Interviewer: An aspartate lies on a strand of our target, a bacterial nucleotidyltransferase domain-containing protein, near a patch of hydrophobic side chains. The binder is a nanobody, numbered sequentially along its chain.

The target sequence is MEAEDPAELIEKIRQCCSREQAILAAYIFGSGAAGRMRATSDVDVAVWVAPEHEDDFPFLAFAADLDRECRRTVDLVLLNRAGELLKYQVRRHGRLIFERDPRRRRQFEVSSRKRFEDFLYLHKRYMRKVL

The starting nanobody is QVQLQESGGGLVQAGGSLRLSCAASGGTFSPGTMGWFRQAPGKEREFVAASLRILESIYYADSVRGRFTISRDNAKNTVYLEMNSLKPEDTAVYYCAASERDSVRGYREDAYDFWGQGTQVTVSS

The two are predicted to dock like this:
Amino acid sequence: MEAEDPAELIEKIRQCCSREQAILAAYIFGSGAAGRMRATSDVDVAVWVAPEHEDDFPFLAFAADLDRECRRTVDLVLLNRAGELLKYQVRRHGRLIFERDPRRRRQFEVSSRKRFEDFLYLHKRYMRKVL
Amino acid sequence: QVQLQESGGGLVQAGGSLRLSCAASGGTFSPGTMGWFRQAPGKEREFVAASLRILESIYYADSVRGRFTISRDNAKNTVYLEMNSLKPEDTAVYYCAASERDSVRGYREDAYDFWGQGTQVTVSS
């Protein structure tokens, strides 16, 4: 198969996430979220882990697991440690593909939205030039 | 062309601290992603930490999380690595790297366009 089925790729990512109990939600974003994927395209995945596991989540090991299982480069973001602009981009342009705790995920997203509004207020001129 | 110069390496006893610096010069503006990699004798170069400029994300290798802190001074085009609770296993040549634009791939070597010459860090028993 020259091009991989997007649904099959998403299922592999979901399976990897399900094996990591600390992961409460995952999103795809970038070209993968837009539904345009080539066999050689990188995939961007963002995970949100339980805050109590933020400091001991094995980020590089999980990134390697994703690359191996998906048989391609999967670029991983830990949302717990991402800046507010990146969190916004994932919320706005990403697609939720895995969740373990919908209530906590929604609380995270609400909190992140409020922090982003504060970020925009403080960086108004800069954000107009970037956004 | 951007040029990177590391400084701050040296010899330190286990449990000690060091602060590495890396200044970018030769460009007309600040680099996007800046990061640190290290290579111990006989081993492959490995990721240590990265800081994205615009996206403000920070990445750490699993082995250094909680002990190392990356920071940057965009006015000076400089990235820092504060290394605490150093272990003999941290002994390596530390390389600064930079990319032209931010990259969520900042923990991967191929995300970087420019590399420094490296600075030796040696942590003794």
């Amino acid at each position: 198969m020259e091009a991989e089925d997007p649904a099959e790729l998403i299922e592999k990512i979901r399976q990897c996430c399900s094996r990591e109990q600390a992961i409460l939600a995952a999103y795809i974003f970038g070209s993968g979220a837009a539904g345009r994927m080539r066999a050689t395209s990188d995939v961007d995945v963002a995970v949100w882990v339980a805050p109590e596991h933020e400091d001991d989540f094995p980020f590089l090991a999980f990134a390697a697991d994703l690359d191996r299982e998906c048989r391609r480069t999967v670029d991983l973001v830990l949302l717990n440690r991402a800046g507010e602009l990146l969190k916004y981009q994932v919320r706005r342009h990403g697609r939720l593909i895995f969740e373990r705790d919908p209530r906590r995920r929604r609380q995270f997203e609400v909190s992140s939205r409020k922090r982003f509004e504060d970020f925009l207020y403080l960086h108004k001129r800069y954000m107009r030039k970037v956004l | 062309q951007v040029q990177l110069q590391e400084s701050g390496g040296g010899l330190v006893q286990a449990g000690g601290s060091l602060r590495l610096s890396c200044a970018a010069s030769g460009g007309t503006f600040s680099p996007g992603t800046m990061g640190w990699f290290r290579q111990a004798p006989g081993k492959e170069r490995e990721f240590v930490a990265a800081s994205l400029r615009i996206l403000e994300s920070i990445y750490y290798a699993d082995s250094v999380r909680g002990r190392f802190t990356i920071s940057r001074d965009n006015a000076k085009n400089t990235v820092y690595l504060e290394m605490n609770s150093l272990k003999p296993e941290d002994t390596a040549v530390y390389y600064c790297a930079a990319s032209e634009r931010d990259s969520v791939r900042g923990y991967r070597e191929d995300a970087y366009d420019f590399w420094g010459q490296g600075t030796q860090v040696t942590v003794s028993s």

How does it meet that aspartate?

Designer: Arg105 and Arg108, in the binder's CDR3 loop, form salt bridges with it, the target's Asp75. All structures and binding outcomes here are computed rather than measured. Each candidate is compared with the baseline, the best design so far.

Interviewer: What happens with arginine 108 to serine?

Designer: Predicted affinity is far lower, and no reliable pose emerges. The arginine pairs with the target's Asp67 and Asp75, rests against Thr73 and hydrogen-bonds to the Val74 backbone. Serine has neither the charge nor the reach for that role.

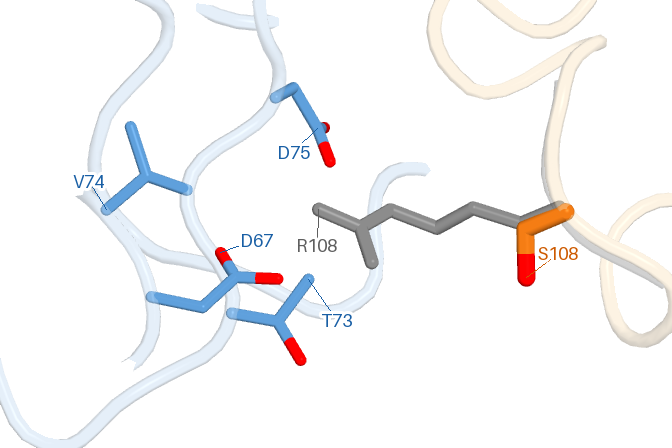
Arginine 108 to serine, with the old side chain gray, the new one orange and target residues Asp67, Thr73, Val74 and Asp75 blue. These views use one predicted model apiece and draw its polar contacts as dashes; the discussion ignores those that don't recur across predictions.

Interviewer: And tyrosine 59 to leucine, in CDR2?

Designer: It ranks worse. Tyrosine lies against the target's Phe59, which leucine only grazes, and the binder's Arg65 loses contact with target Asp55. A broad ring probably suits that aromatic neighbour better.

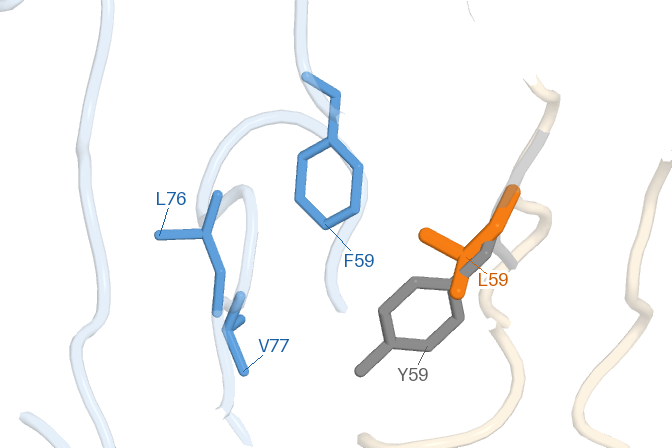
Tyrosine 59 to leucine, beside target Phe59, Leu76 and Val77.

Interviewer: Suppose serine 57 to methionine accompanies tyrosine 59 to leucine?

Designer: That candidate falls far behind in the prediction, with its placement uncertain. Serine sits at the fringe of the target's Arg81, Ala82, Gly83 and Leu86. The leucine alone costs less, so methionine may be too bulky there.

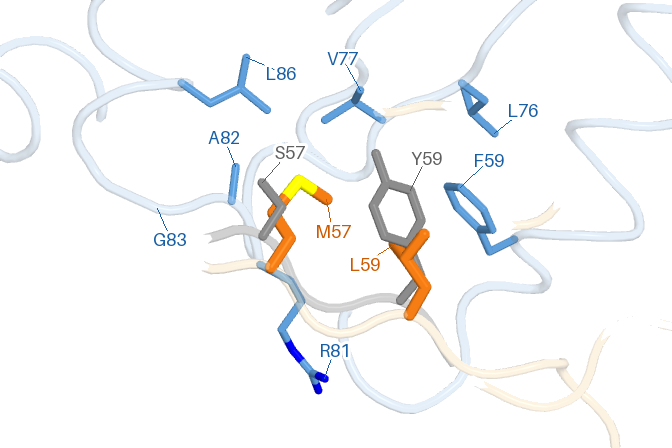
Serine 57 to methionine and tyrosine 59 to leucine, near target Phe59, Ala82 and Gly83.

Interviewer: What about tyrosine 107 to phenylalanine with arginine 108 to lysine?

Designer: The pair is greatly inferior by the score and yields no dependable pose. Tyr107 nestles against the target's Phe59, Leu60, Ala63 and Leu76, hydrogen-bonding to the Leu76 backbone. Phenylalanine lacks its hydroxyl, and lysine lacks arginine's branched hydrogen-bonding tip. Either could matter.

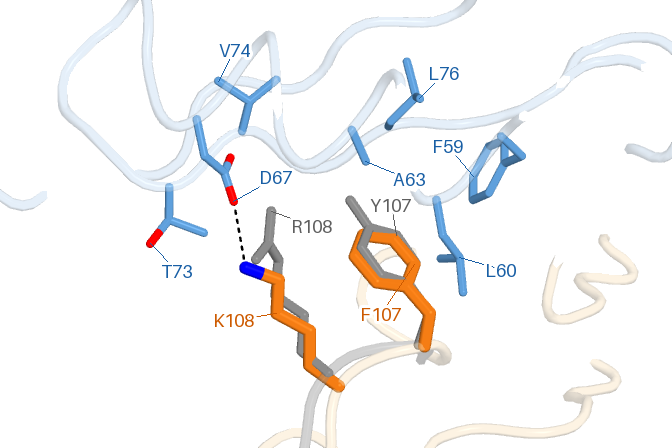
Tyrosine 107 to phenylalanine and arginine 108 to lysine, near target Phe59, Asp67 and Leu76.

Interviewer: How does serine 57 to glutamate fare with arginine 108 to aspartate?

Designer: The modelled interaction gets much weaker, with no trustworthy pose. Aspartate would face the target's Asp67 and Asp75, presumably replacing attraction with repulsion. The glutamate's share cannot be separated.

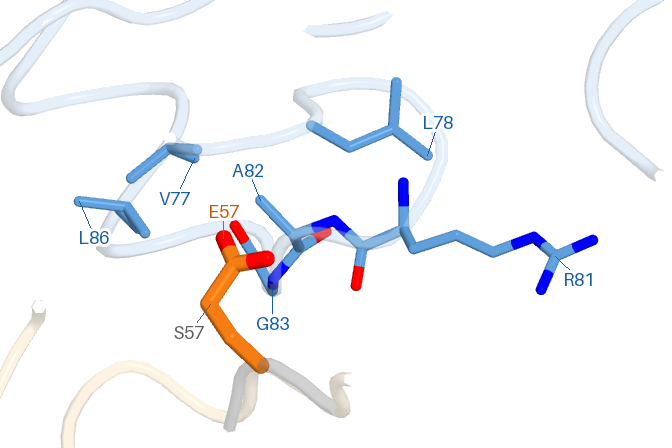
Serine 57 to glutamate, laid onto the earlier design's pose, near target Arg81, Ala82 and Gly83.

Interviewer: Over in CDR1, what does phenylalanine 29 to glycine do?

Designer: Predicted affinity is about the same. Neither residue keeps steady contact with the target, and the baseline stays as it is.

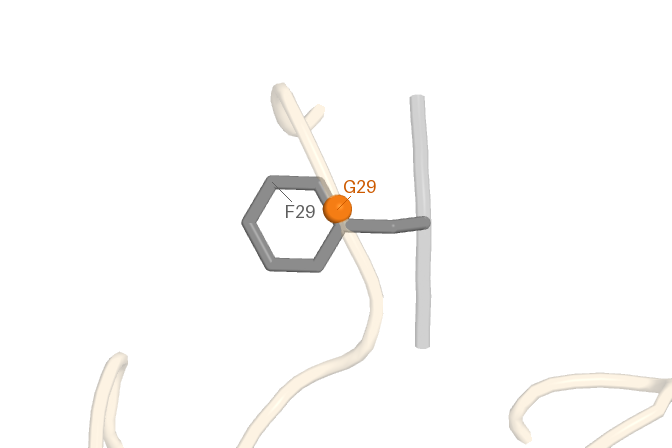
Phenylalanine 29 to glycine, with no target residue close enough to draw.

Interviewer: And glycine 106 to alanine, in CDR3?

Designer: This ranks better and becomes the baseline. Neither residue has a lasting target contact, though the binder's Arg65 gains one with target Asp56. Alanine may stiffen the loop, but the contacts do not establish why it helps.

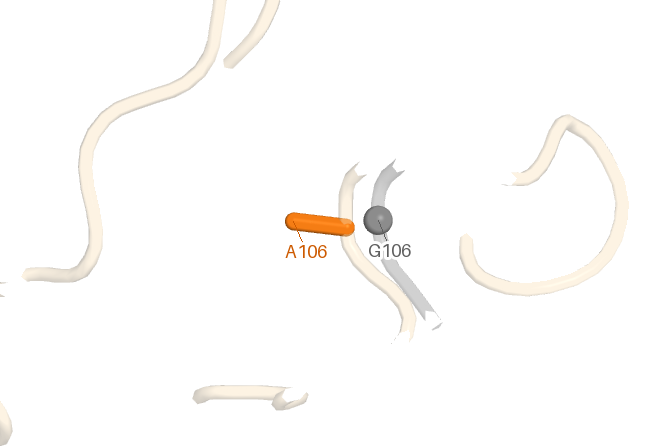
Glycine 106 to alanine, with no target residue near enough to show.

Interviewer: Next door, arginine 105 to isoleucine?

Designer: It comes out far behind in the prediction, without a convincing pose. Arginine leans on the target's Asp75 and forms a salt bridge with it, which a hydrophobic side chain cannot do.

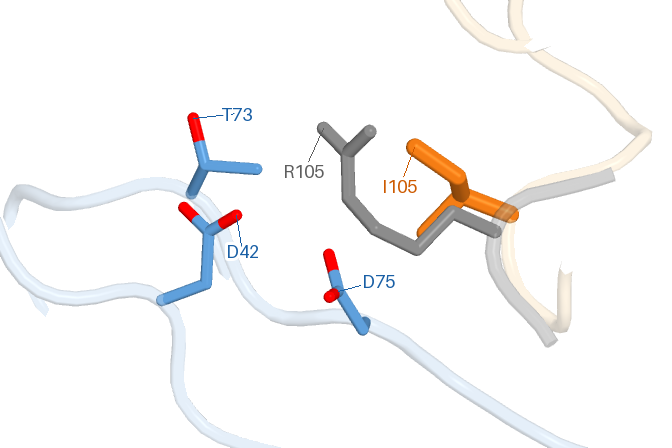
Arginine 105 to isoleucine, near target Asp42, Thr73 and Asp75.

Interviewer: What does arginine 108 to serine do on this baseline?

Designer: Predicted affinity is again far lower. Serine holds no steady contact, and the binder's Arg105 takes over the links to target Asp67, Thr73 and Val74, while the binder's Tyr107 loses its packing against target Leu76. One arginine apparently cannot do the work of both.

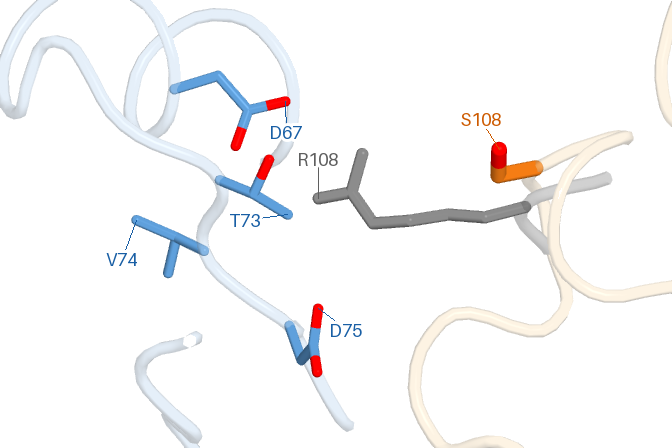
Arginine 108 to serine, beside target Asp67, Thr73, Val74 and Asp75.

Interviewer: How about isoleucine 58 to arginine with valine 104 to methionine?

Designer: They rank much worse, and the pose is unresolved. Ile58 makes a backbone-to-backbone hydrogen bond with the target's Arg81, while Val104 touches target Val77 and Leu86. A positive charge near Arg81 or a long, flexible methionine could be responsible.

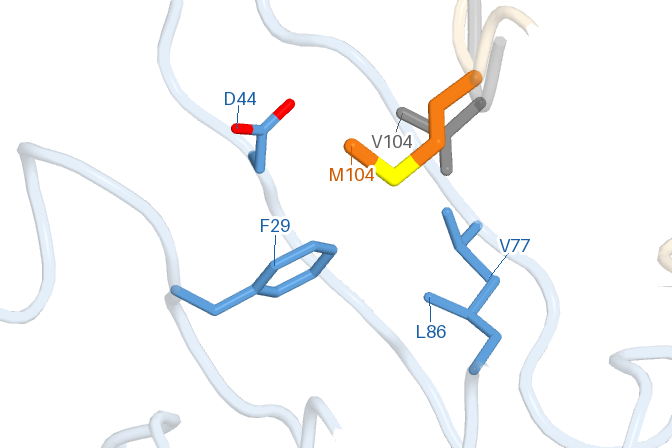
Valine 104 to methionine, among target Phe29, Asp44, Val77 and Leu86.

Interviewer: And phenylalanine 29 to glycine with valine 104 to leucine?

Designer: The modelled interaction gets stronger, and both substitutions enter the baseline. Leucine keeps valine's contacts with target Val77 and Leu86 and also reaches the target's own Phe29. The glycine still makes no steady contact and changed little on its own, so better hydrophobic filling by leucine is the likelier cause.

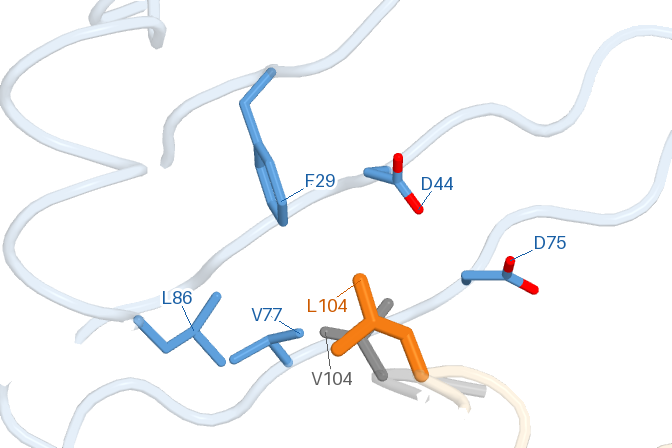
Valine 104 to leucine, among target Phe29, Val77 and Leu86.

Interviewer: What follows from leucine 104 to isoleucine with tyrosine 107 to phenylalanine?

Designer: The candidate is far inferior by the score. Isoleucine trades target Leu86 for Asp44 and Asp75. Phenylalanine still meets target Phe59, Leu60 and Ala63, but loses the packing against Leu76 and the hydrogen bonds to the Val74 and Leu76 backbone. The binder's Arg108 also loses its bridge to target Asp75. The missing hydroxyl is a suspect, though this pair cannot isolate it.

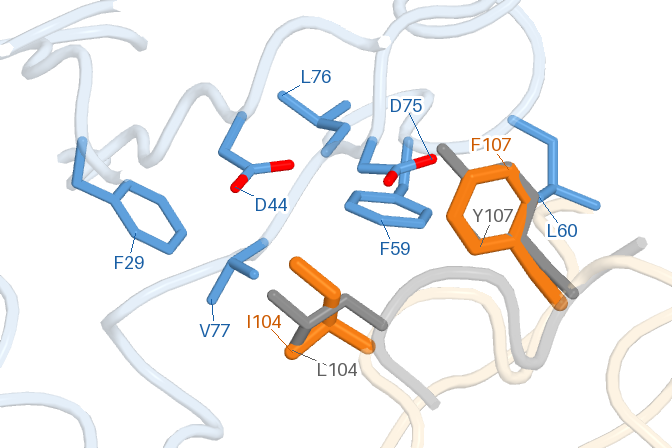
Leucine 104 to isoleucine and tyrosine 107 to phenylalanine, near target Phe29, Phe59, Asp75 and Leu76.

Interviewer: Back in CDR2, serine 57 to alanine?

Designer: Predicted affinity is higher, making this the baseline. Where serine only brushes the target, alanine settles against its Ala82. The binder's Glu56 also gains contact with target Gly83, and the binder's Tyr59 with target Val77. A small nonpolar group seems to let the loop sit more snugly.

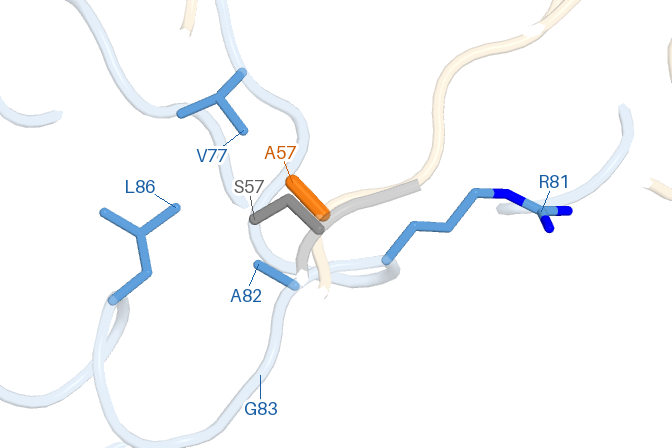
Serine 57 to alanine, beside target Arg81, Ala82 and Gly83.

Interviewer: What about glutamate 56 to glutamine with isoleucine 58 to threonine?

Designer: That comes out behind in the prediction. Glutamate rests on the target's Gly83, which glutamine merely skims. Threonine keeps the backbone bond to target Arg81, but the binder's Tyr59 and Tyr60 lose their contacts with target Val77 and Arg81, respectively. Either substitution might loosen the loop.

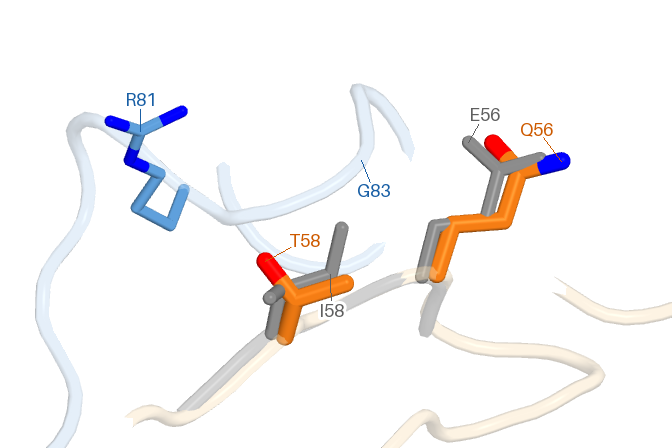
Glutamate 56 to glutamine and isoleucine 58 to threonine, near target Arg81 and Gly83.

Interviewer: And isoleucine 58 to arginine with tyrosine 107 to leucine?

Designer: The modelled interaction gets far weaker, and no pose can be trusted. Leucine lacks the ring and hydroxyl that tyrosine offers the target's Phe59 and Leu76, while arginine again brings positive charge near target Arg81. Their effects cannot be told apart.

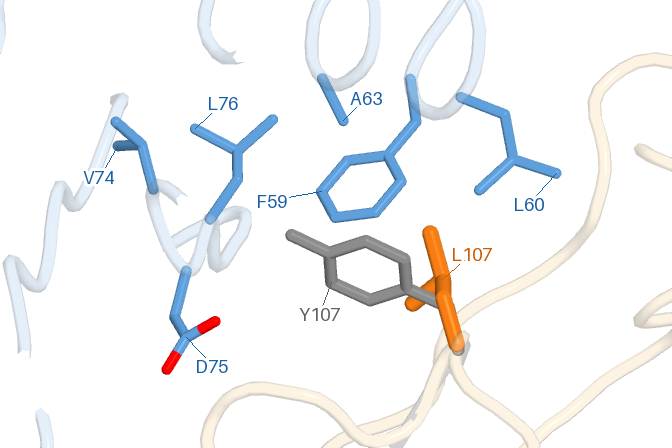
Tyrosine 107 to leucine, laid onto the earlier design's pose, near target Phe59, Leu60 and Leu76.

Interviewer: How does leucine 104 to methionine do with tyrosine 107 to valine?

Designer: It ranks far worse. Methionine retains target Phe29 and Val77 but drops Asp44, which leucine touches in this baseline. Valine keeps only target Leu60, giving up the rest of tyrosine's packing and its hydrogen bonds. That looks like the greater loss, although both changed together.

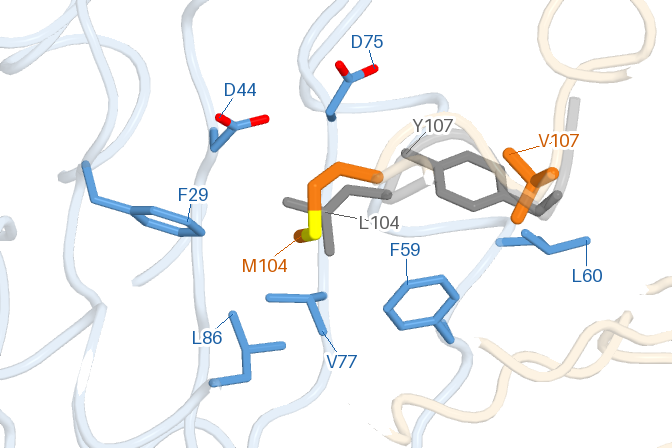
Leucine 104 to methionine and tyrosine 107 to valine, near target Phe29, Phe59, Leu60 and Val77.

Interviewer: What about leucine 104 to isoleucine alone?

Designer: It is about level by the score, so leucine stays. Isoleucine keeps target Phe29 and Asp44 and swaps Val77 for Asp75, while the binder's Glu56, Tyr59 and Tyr60 lose contacts. This tolerance suggests that phenylalanine 107 was the main problem in their earlier pairing.

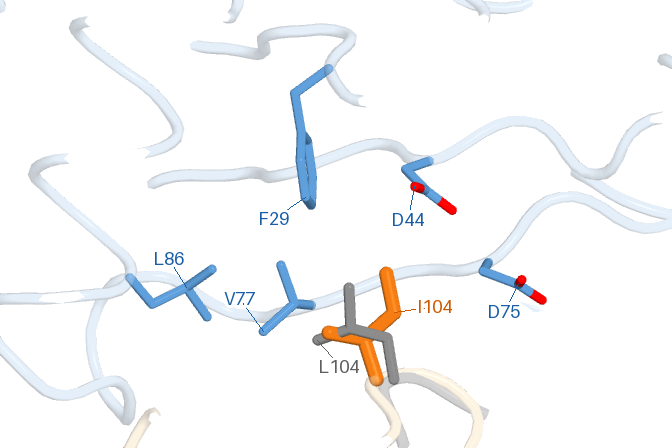
Leucine 104 to isoleucine, among target Phe29, Asp44, Asp75 and Val77.

Interviewer: Which design is best overall?

Designer: The one carrying phenylalanine 29 to glycine, serine 57 to alanine, valine 104 to leucine and glycine 106 to alanine. Its predicted affinity is far higher than at the start, and its interface is modelled with confidence.

Its sequence is QVQLQESGGGLVQAGGSLRLSCAASGGTGSPGTMGWFRQAPGKEREFVAASLRILEAIYYADSVRGRFTISRDNAKNTVYLEMNSLKPEDTAVYYCAASERDSLRAYREDAYDFWGQGTQVTVSS

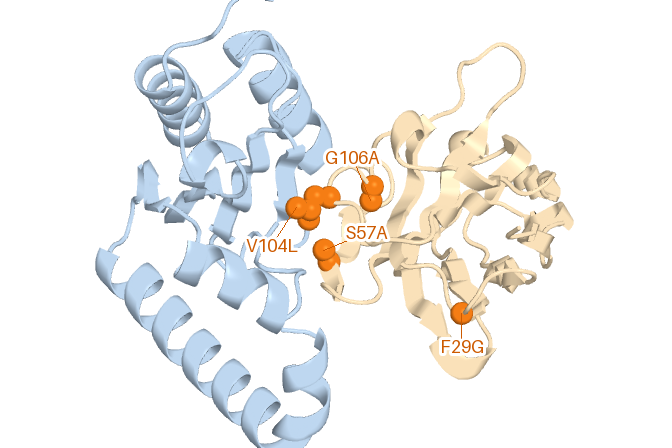
The whole final complex, with the target pale blue, the binder pale orange and side chains that differ from the start as orange spheres.

Interviewer: So what does this target want from a binder?

Designer: The predictions favor arginines at binder positions 105 and 108, facing the target's acidic Asp75 and Asp67. They favor tyrosine at 107, packing against target Phe59, Leu60 and Ala63 while hydrogen-bonding to the nearby strand, though it is never substituted alone. Binder position 104 suits leucine or isoleucine against target Phe29, and 106 suits alanine.

In CDR2, they favor a small nonpolar residue at 57 against target Ala82 and tyrosine at 59 against target Phe59, with Glu56 and Ile58 retained. The binder's framework Asp62 and Arg65, both untested, add hydrogen bonds to the target backbone between Asp55 and Ala61. By these predictions, avoid losing either CDR3 arginine, stripping the ring or hydroxyl from 107, or putting a long side chain at 57.